# Refining a minibinder against a Listeria booriae protein

The binder covered a largely hydrophobic helical surface, bordered by polar loops, on an HTH crp-type domain-containing protein from Listeria booriae. All structures and outcomes here were computed, and none was tested experimentally.

Target sequence: MNIEWRNRTFFGKQALEFSEEDKFFVIKKGIVEVQTKSGSVLTYLGVGDMVIANENLDFFARTALDLEETKIDLPLFPGYYDALLVERLDEYHYNAEARVSICLKKLAEKFGTNRDGEIQITPIFTQYDIANYCNLKREYISVLLRRMAGRKIIRMKPKPWAVPDMQALEQYISENGY

Starting binder, 78 residues: NKLRRELKEGMKFIREYREELKKLKDPKDAEKLFKKSAKKVVEISPELSEQMGLILLFEKQAAIMRIEEENKKRKKKN

Computed backbone of the complex, before any changes:
């Protein structure tokens, strides 16, 4: 990216626009949502992750961003999104409830803060985000989250959302696989 | 069981596709392989074909970058 991209700060959810010269960026601050062209959420990127411009993906700032343009070593590039894409595909080995649980686990691991004996997830994510990540209807997500909360797999109230016990969440995922 | 079988078949196909991509030395051949393979994953799993297709697409793009870099090195001169 040119100087403009490297030094820009984005507020809220805002589409990132790339020129043909814009190739590789490292996130220094903030969260980027990556969508397929159908509008499904592929992943969320955080500090240390790379944004690799691609006409087949849409990128959105979920928070204020600080992006630094970089040159990527070609041997590193073939594997950067490949492992992520394969992992996302492999998640269909799991049923819907497990995939929601996997989504929450990833958000807690990447954007969580250990506080008061639990992992509190940054409060920018909504049930619509989970639905788009899992390719499920939002109404179904509400049902699944209520069920998981009743089993104390996740704490929905008070905000922020939290995972009381990551090991319990991992166990829950394994029990709900196909 | 159907989805698990489709996922397993799809992952095997993707691995074979990767091996074929590694052998290619012309970006046009990578494009041809991608087009054929994209149709195949729809047959394997209509439900998972978008995600499988994305994998094929990104791996093709990575292969084209590798091919172009390798061609550049062969053209390198004093």
């Amino acid at each position: 990216m040119n100087i403009e991209w490297r030094n820009r700060t984005f507020f809220g959810k805002q589409a990132l626009e790339f020129s043909e010269e814009d190739k590789f960026f490292v996130i220094k601050k903030g969260i980027v949502e990556v969508q397929t062209k159908s509008g499904s959420v592929l992943t969320y990127l955080g500090v240390g992750d790379m944004v690799i411009a691609n006409e087949n993906l849409d990128f959105f700032a979920r928070t204020a961003l600080d992006l630094e343009e970089t040159k990527i070593d070609l041997p590193l590039f073939p594997g950067y999104y490949d492992a992520l894409l394969v992992e996302r595909l492999d998640e269909y080995h799991y049923n819907a409830e497990a995939r929601v649980s996997i989504c929450l686990k990833k958000l807690a691991e990447k954007f969580g803060t250990n506080r008061d004996g639990e992992i509190q997830i940054t409060p920018i994510f909504t049930q619509y985000d989970i639905a788009n990540y899992c390719n499920l209807k939002r109404e179904y997500i509400s049902v699944l989250l209520r069920r998981m909360a009743g089993r104390k797999i996740i704490r929905m109230k008070p905000k922020p959302w939290a995972v009381p016990d990551m090991q319990a969440l991992e166990q829950y995922i394994s029990e709900n696989g196909y | 069981n159907k989805l698990r079988r489709e996922l397993k078949e799809g992952m095997k196909f993707i691995r074979e596709y990767r091996e074929e991509l590694k052998k290619l030395k012309d970006p046009k051949d990578a494009e041809k392989l991608f087009k054929k393979s994209a149709k195949k994953v729809v047959e394997i799993s209509p439900e998972l074909s978008e995600q499988m297709g994305l994998i094929l697409l990104f791996e093709k793009q990575a292969a084209i970058m590798r091919i172009e870099e390798e061609n550049k090195k062969r053209k390198k001169k004093n």

The binder's first and third helices converged on target Leu89, and the third continued past target Leu85 and Asp82 toward Pro78. Each candidate carried replacements in the binder and was compared with the incumbent, the best design so far.

## Leucine 3 to methionine, leucine 48 to tyrosine, leucine 54 to glutamine

This candidate ranked far lower. Leu3 had grazed target Tyr92, Leu48 had rested on target Leu89 and Tyr92, and Leu54 on target Thr36. No reliable complex emerged, leaving the cause unresolved.

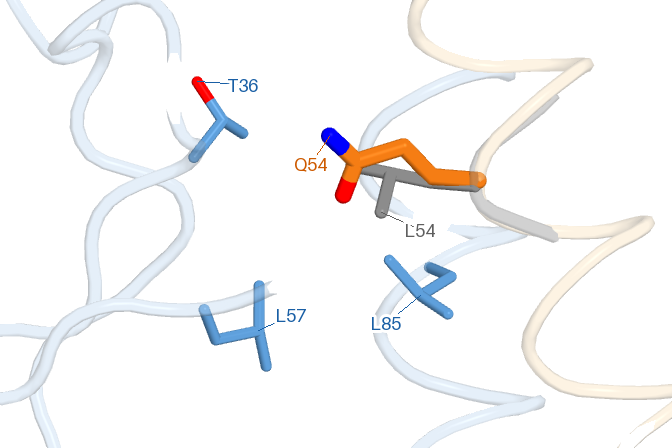
Leucine 54 to glutamine is overlaid on the earlier pose, with the old side chain gray, the new orange, and target Thr36, Leu57 and Leu85 blue. Throughout, dashed lines are the polar contacts of just the one model drawn; a bond that most other predictions lack is treated as absent in the text.

## Leucine 7 to phenylalanine, leucine 57 to tyrosine

Predicted binding was stronger, and this candidate became the incumbent. Phe7 kept leucine's contacts with target Leu89, Tyr92 and His93 and added Asp90. Tyr57 still lay against target Asn56 but now also hydrogen-bonded to it. Either the broader ring or the new bond could have helped.

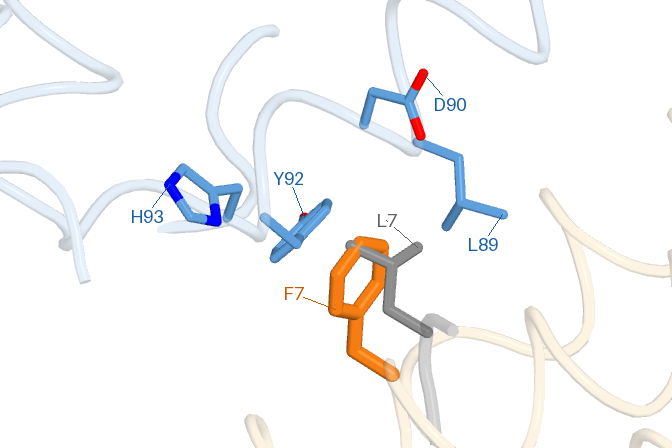
Leucine 7 to phenylalanine appears with target Leu89, Asp90, Tyr92 and His93.

## Methionine 11 to leucine, methionine 65 to leucine

The pair ranked higher and was carried forward. Leu11 retained contact with target Leu89, while Leu65 reached target Pro75 as well as Pro78. Leucine, less flexible than methionine, may have settled more readily on these nonpolar surfaces.

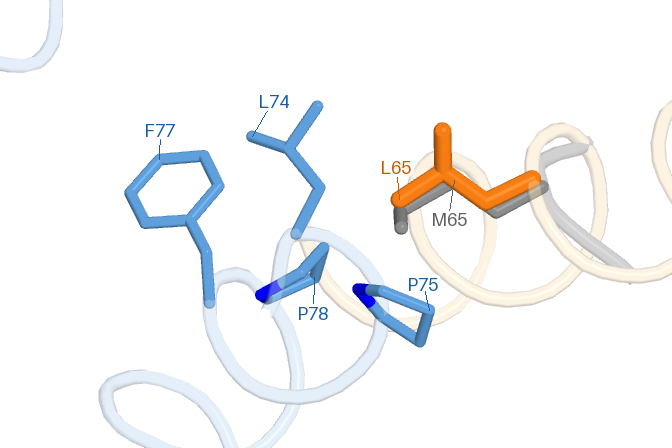
Methionine 65 to leucine appears with target Leu74, Pro75, Phe77 and Pro78.

## Methionine 52 to phenylalanine, glutamate 59 to arginine

Predicted affinity decreased. Phe52 touched target Leu89 as methionine had, and Arg59 turned a like-charge pairing with target Asp82 into a salt bridge. However, binder Phe7 lost target Asp90 and binder Phe58 lost Asp82, so poorer packing may have outweighed the attraction.

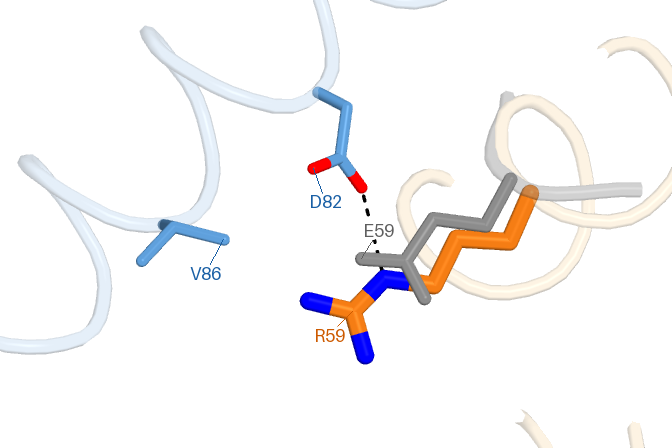
Glutamate 59 to arginine appears with target Asp82 and Val86.

## Isoleucine 55 to leucine, tyrosine 57 to leucine

The candidate was expected to be a much weaker binder. Leu55 kept isoleucine's target partners, Leu85, Val86 and Leu89, but binder Leu57 only brushed target Asn56. Binder Phe7, Leu11 and Leu54 also lost contacts, suggesting a wider disturbance.

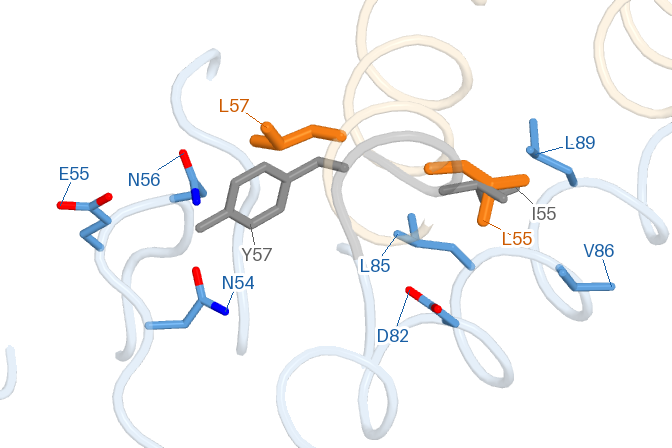
Isoleucine 55 and tyrosine 57, each changed to leucine, appear with target Asn54, Glu55, Asn56, Leu85, Val86 and Leu89.

## Methionine 52 to phenylalanine, glutamate 59 to arginine, leucine 65 to glutamine

This combination ranked far lower. Phe52 and Arg59 behaved as before, while Gln65 scarcely reached target Pro75 and Pro78. Glutamine alone distinguished this candidate from the earlier, milder loss, suggesting that the prolines favored a nonpolar neighbor.

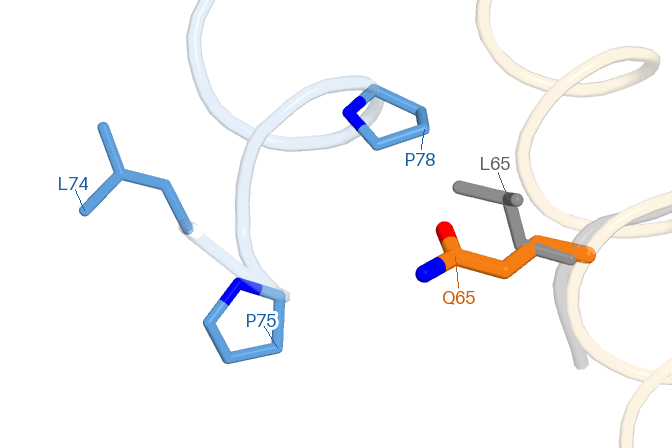
Leucine 65 to glutamine appears with target Leu74, Pro75 and Pro78.

## Isoleucine 55 to valine, lysine 77 to arginine

Predicted affinity decreased sharply. Valine, one carbon smaller, kept target Leu85 and Val86 but lost Leu89. Neither side chain at binder position 77 made steady contact, so valine was the likelier cause.

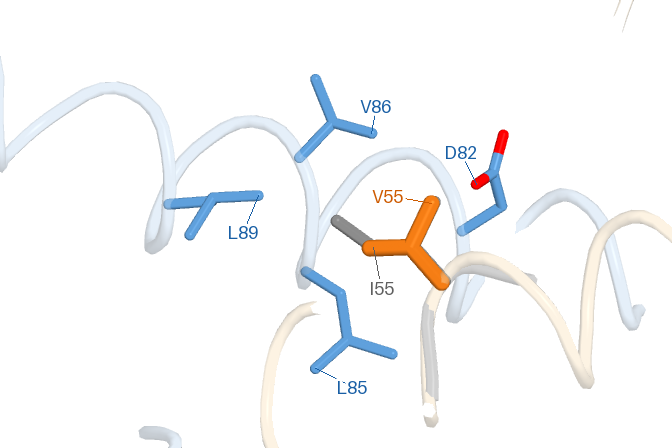
Isoleucine 55 to valine appears with target Asp82, Leu85, Val86 and Leu89.

## Isoleucine 55 to valine, glutamate 59 to arginine

The candidate was predicted to bind far worse. Val55 retained only target Leu85, and binder Leu3 and Phe7 lost contacts. The salt bridge from Arg59 to target Asp82 apparently could not compensate for thinner hydrophobic packing.

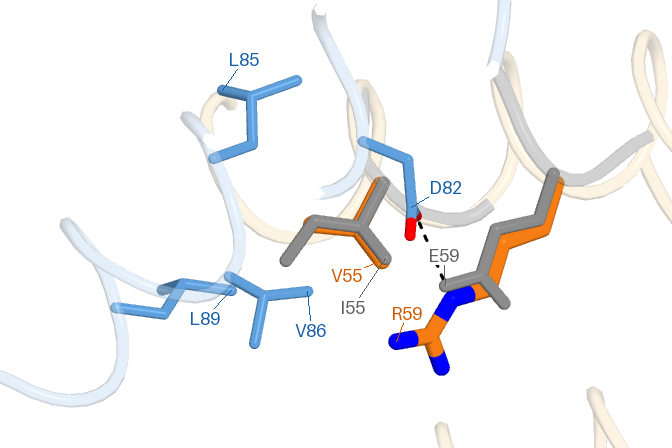
Isoleucine 55 to valine and glutamate 59 to arginine appear with target Asp82, Leu85, Val86 and Leu89.

## Arginine 4 to tyrosine, isoleucine 55 to valine

Predicted binding was much weaker. Arg4 had leaned on target Tyr178 and Ile55 on the central hydrophobic patch, but this candidate could not be placed reliably. The preceding results cast suspicion on valine.

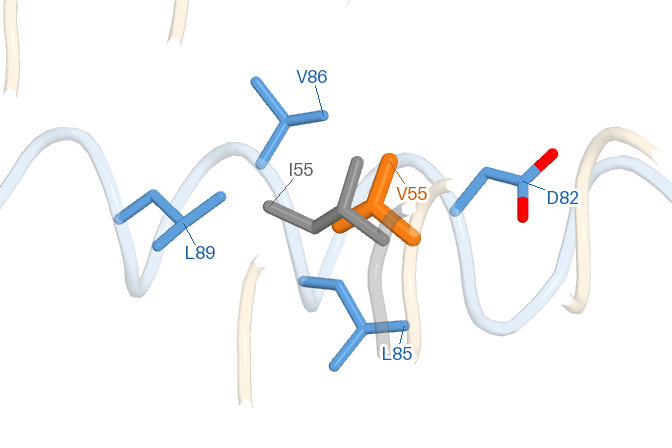
Isoleucine 55 to valine is shown beside target Asp82, Leu85, Val86 and Leu89.

## Leucine 11 to alanine, tyrosine 57 to alanine

These replacements ranked far lower, with no dependable binding geometry. Alanine probably offered too little surface to replace Leu11 against target Leu89, Tyr57 against target Asn56, or both.

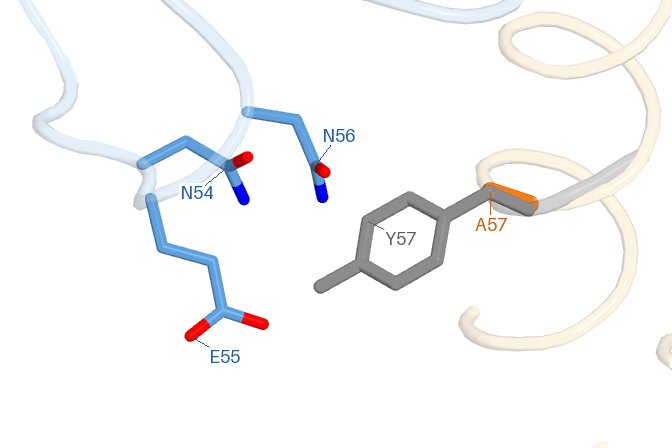
Tyrosine 57 to alanine is overlaid on the earlier pose beside target Asn54, Glu55 and Asn56.

## Phenylalanine 7 to leucine, glutamate 59 to glutamine

The result was expected to be a weaker binder. Gln59 stayed against target Asp82 without the like charge, but Leu7 lost target Asp90, and binder Leu3 and Phe58 also shed contacts. Lost packing may have outweighed the relieved repulsion.

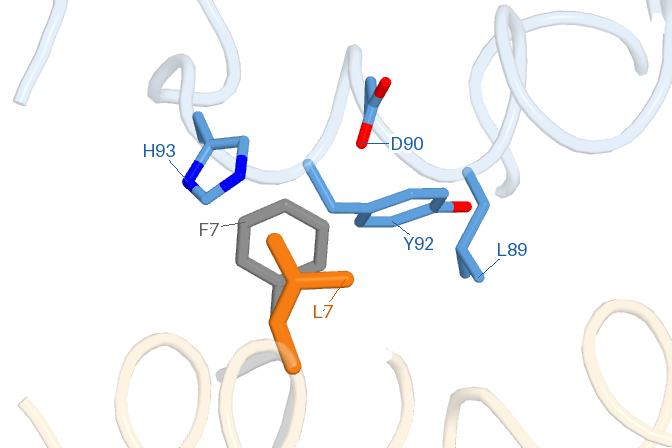
Phenylalanine 7 to leucine appears with target Leu89, Asp90, Tyr92 and His93.

## Glutamate 50 to isoleucine, methionine 52 to leucine

Predicted affinity decreased greatly, and the binder's placement became uncertain. Met52 had touched target Leu89. Glu50 had hydrogen-bonded to target Thr36 and Ser38, including the serine's backbone, which isoleucine's side chain could not do.

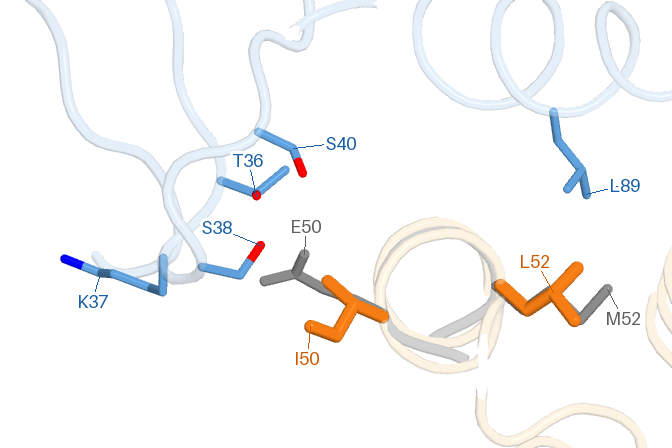
Glutamate 50 to isoleucine and methionine 52 to leucine are overlaid on the earlier pose beside target Thr36, Ser38 and Leu89.

## Arginine 4 to tyrosine, glutamate 59 to arginine, alanine 62 to glycine

This candidate was predicted to bind better and became the incumbent. Tyr4 kept target Tyr178 and added His93, while binder Asn1 gained a hydrogen bond to Tyr178. Arg59 formed its salt bridge with target Asp82, and Gly62, like alanine, only skimmed target Pro78. Both Tyr4 and Arg59 had appeared in losing combinations, and no single replacement could be credited.

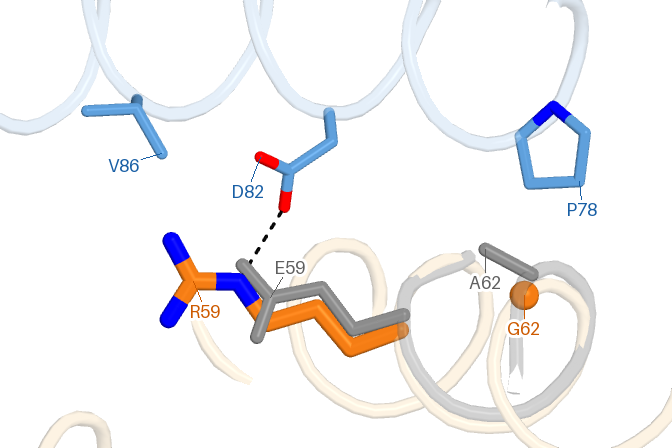
Glutamate 59 to arginine and alanine 62 to glycine appear with target Pro78, Asp82 and Val86.

## Phenylalanine 7 to leucine, glutamine 51 to leucine, glycine 62 to isoleucine

Predicted binding was essentially unchanged, so the incumbent stayed. Leu7 lost target Asp90, whereas Leu51 settled against target Arg88 and Leu89, and Ile62 against target Pro78, all previously glancing contacts. Gains and losses may have canceled.

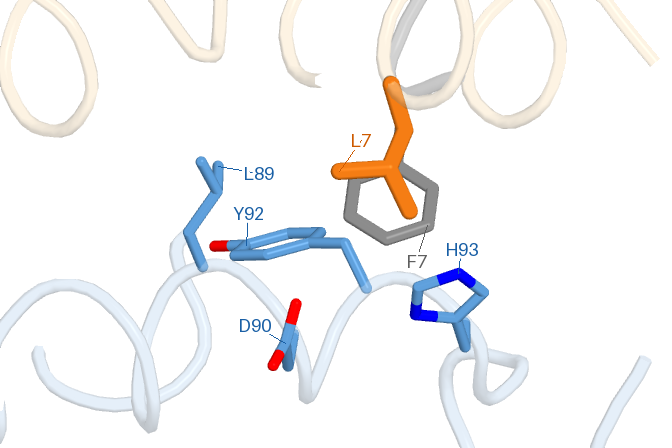
Phenylalanine 7 to leucine is shown beside target Leu89, Asp90, Tyr92 and His93.

## Glutamate 50 to valine, phenylalanine 58 to tyrosine

The pair ranked far lower and gave no trustworthy complex. Valine lacked the carboxylate that had engaged target Thr36 and Ser38, while tyrosine added a hydroxyl where Phe58 had met target Asn54, Tyr81 and Leu85. Either could have been responsible.

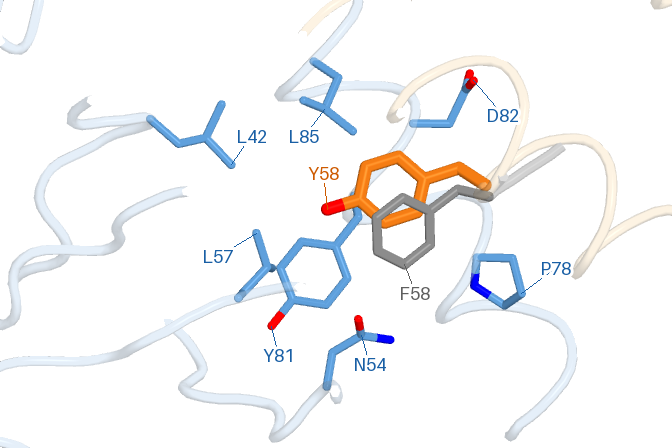
Phenylalanine 58 to tyrosine is overlaid on the earlier pose beside target Asn54, Tyr81 and Leu85.

## Glutamate 47 to valine, phenylalanine 58 to tryptophan

Predicted binding was weaker. Val47, like glutamate, hardly met target Asn135. Trp58 kept phenylalanine's contacts and added target Phe77 and Pro78, but binder Tyr57 lost its hydrogen bond to target Asn56, perhaps displaced by the larger ring.

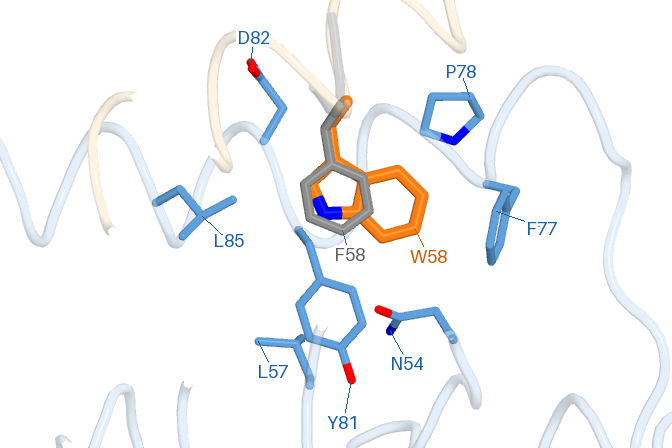
Phenylalanine 58 to tryptophan appears with target Asn54, Phe77, Pro78, Tyr81 and Leu85.

## Phenylalanine 7 to valine, glutamate 50 to isoleucine

The candidate was predicted to bind much worse, and its position was unresolved. It lacked both the ring that had spanned target Leu89, Asp90, Tyr92 and His93 and the hydrogen-bonding partner of target Thr36 and Ser38.

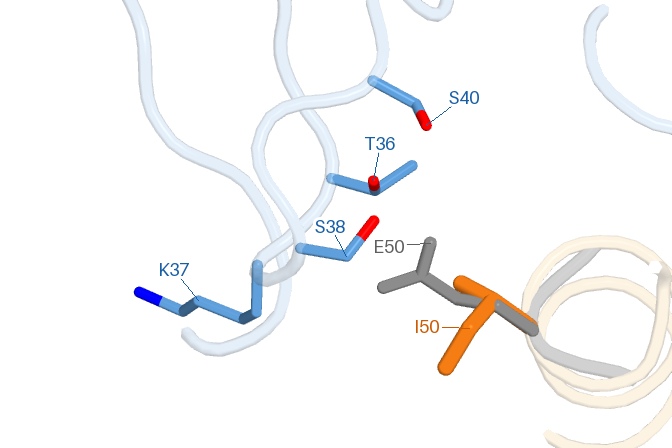
Glutamate 50 to isoleucine is overlaid on the earlier pose beside target Thr36, Lys37, Ser38 and Ser40.

## Tyrosine 4 to arginine, phenylalanine 7 to leucine

Together these reversions ranked lower. Arg4 lost target His93, Leu7 lost target Asp90, and binder Asn1 and Tyr57 also gave up interactions. One or both rings had probably helped seat the first helix.

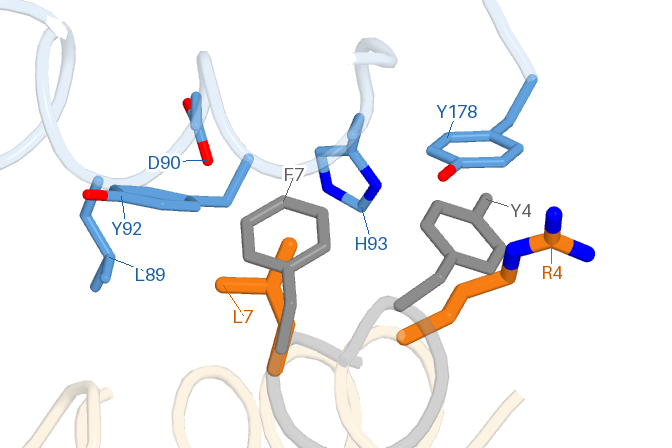
Tyrosine 4 to arginine and phenylalanine 7 to leucine appear with target Leu89, Asp90, Tyr92, His93 and Tyr178.

## The replacements carried forward

The best design retained Tyr4, Phe7, Leu11, Tyr57, Arg59, Gly62 and Leu65. It ranked far higher than the start, with a confidently predicted interface.

Final sequence: NKLYREFKEGLKFIREYREELKKLKDPKDAEKLFKKSAKKVVEISPELSEQMGLILYFRKQGAILRIEEENKKRKKKN

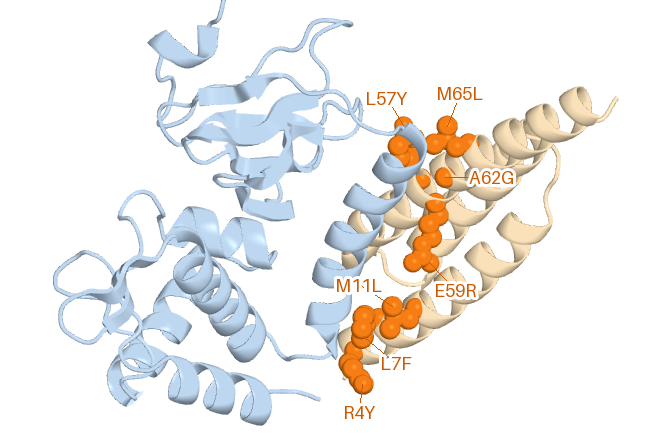
The final complex shows the target in pale blue, the binder in pale orange, and side chains differing from the start as orange spheres.

The predictions favored hydrophobic coverage of target Leu85, Val86 and Leu89, supplied by binder Ile55 with Phe7, Leu11, Met52 and Phe58. At the polar border, they favored hydrogen bonds from Glu50 to target Thr36 and Ser38, and from Tyr57 to target Glu55 and Asn56. The preferred design also set aromatic Tyr4 against target His93 and Tyr178, and nonpolar Leu65 against target Pro78. Arg59 complemented target Asp82, although that salt bridge never guaranteed improvement.

The predictions disfavored every candidate with valine or leucine at binder position 55, a hydrophobic residue at 50, a larger ring at 58, a replacement for Met52, or glutamine at 65. Because replacements came in groups, most of these preferences remained inferences.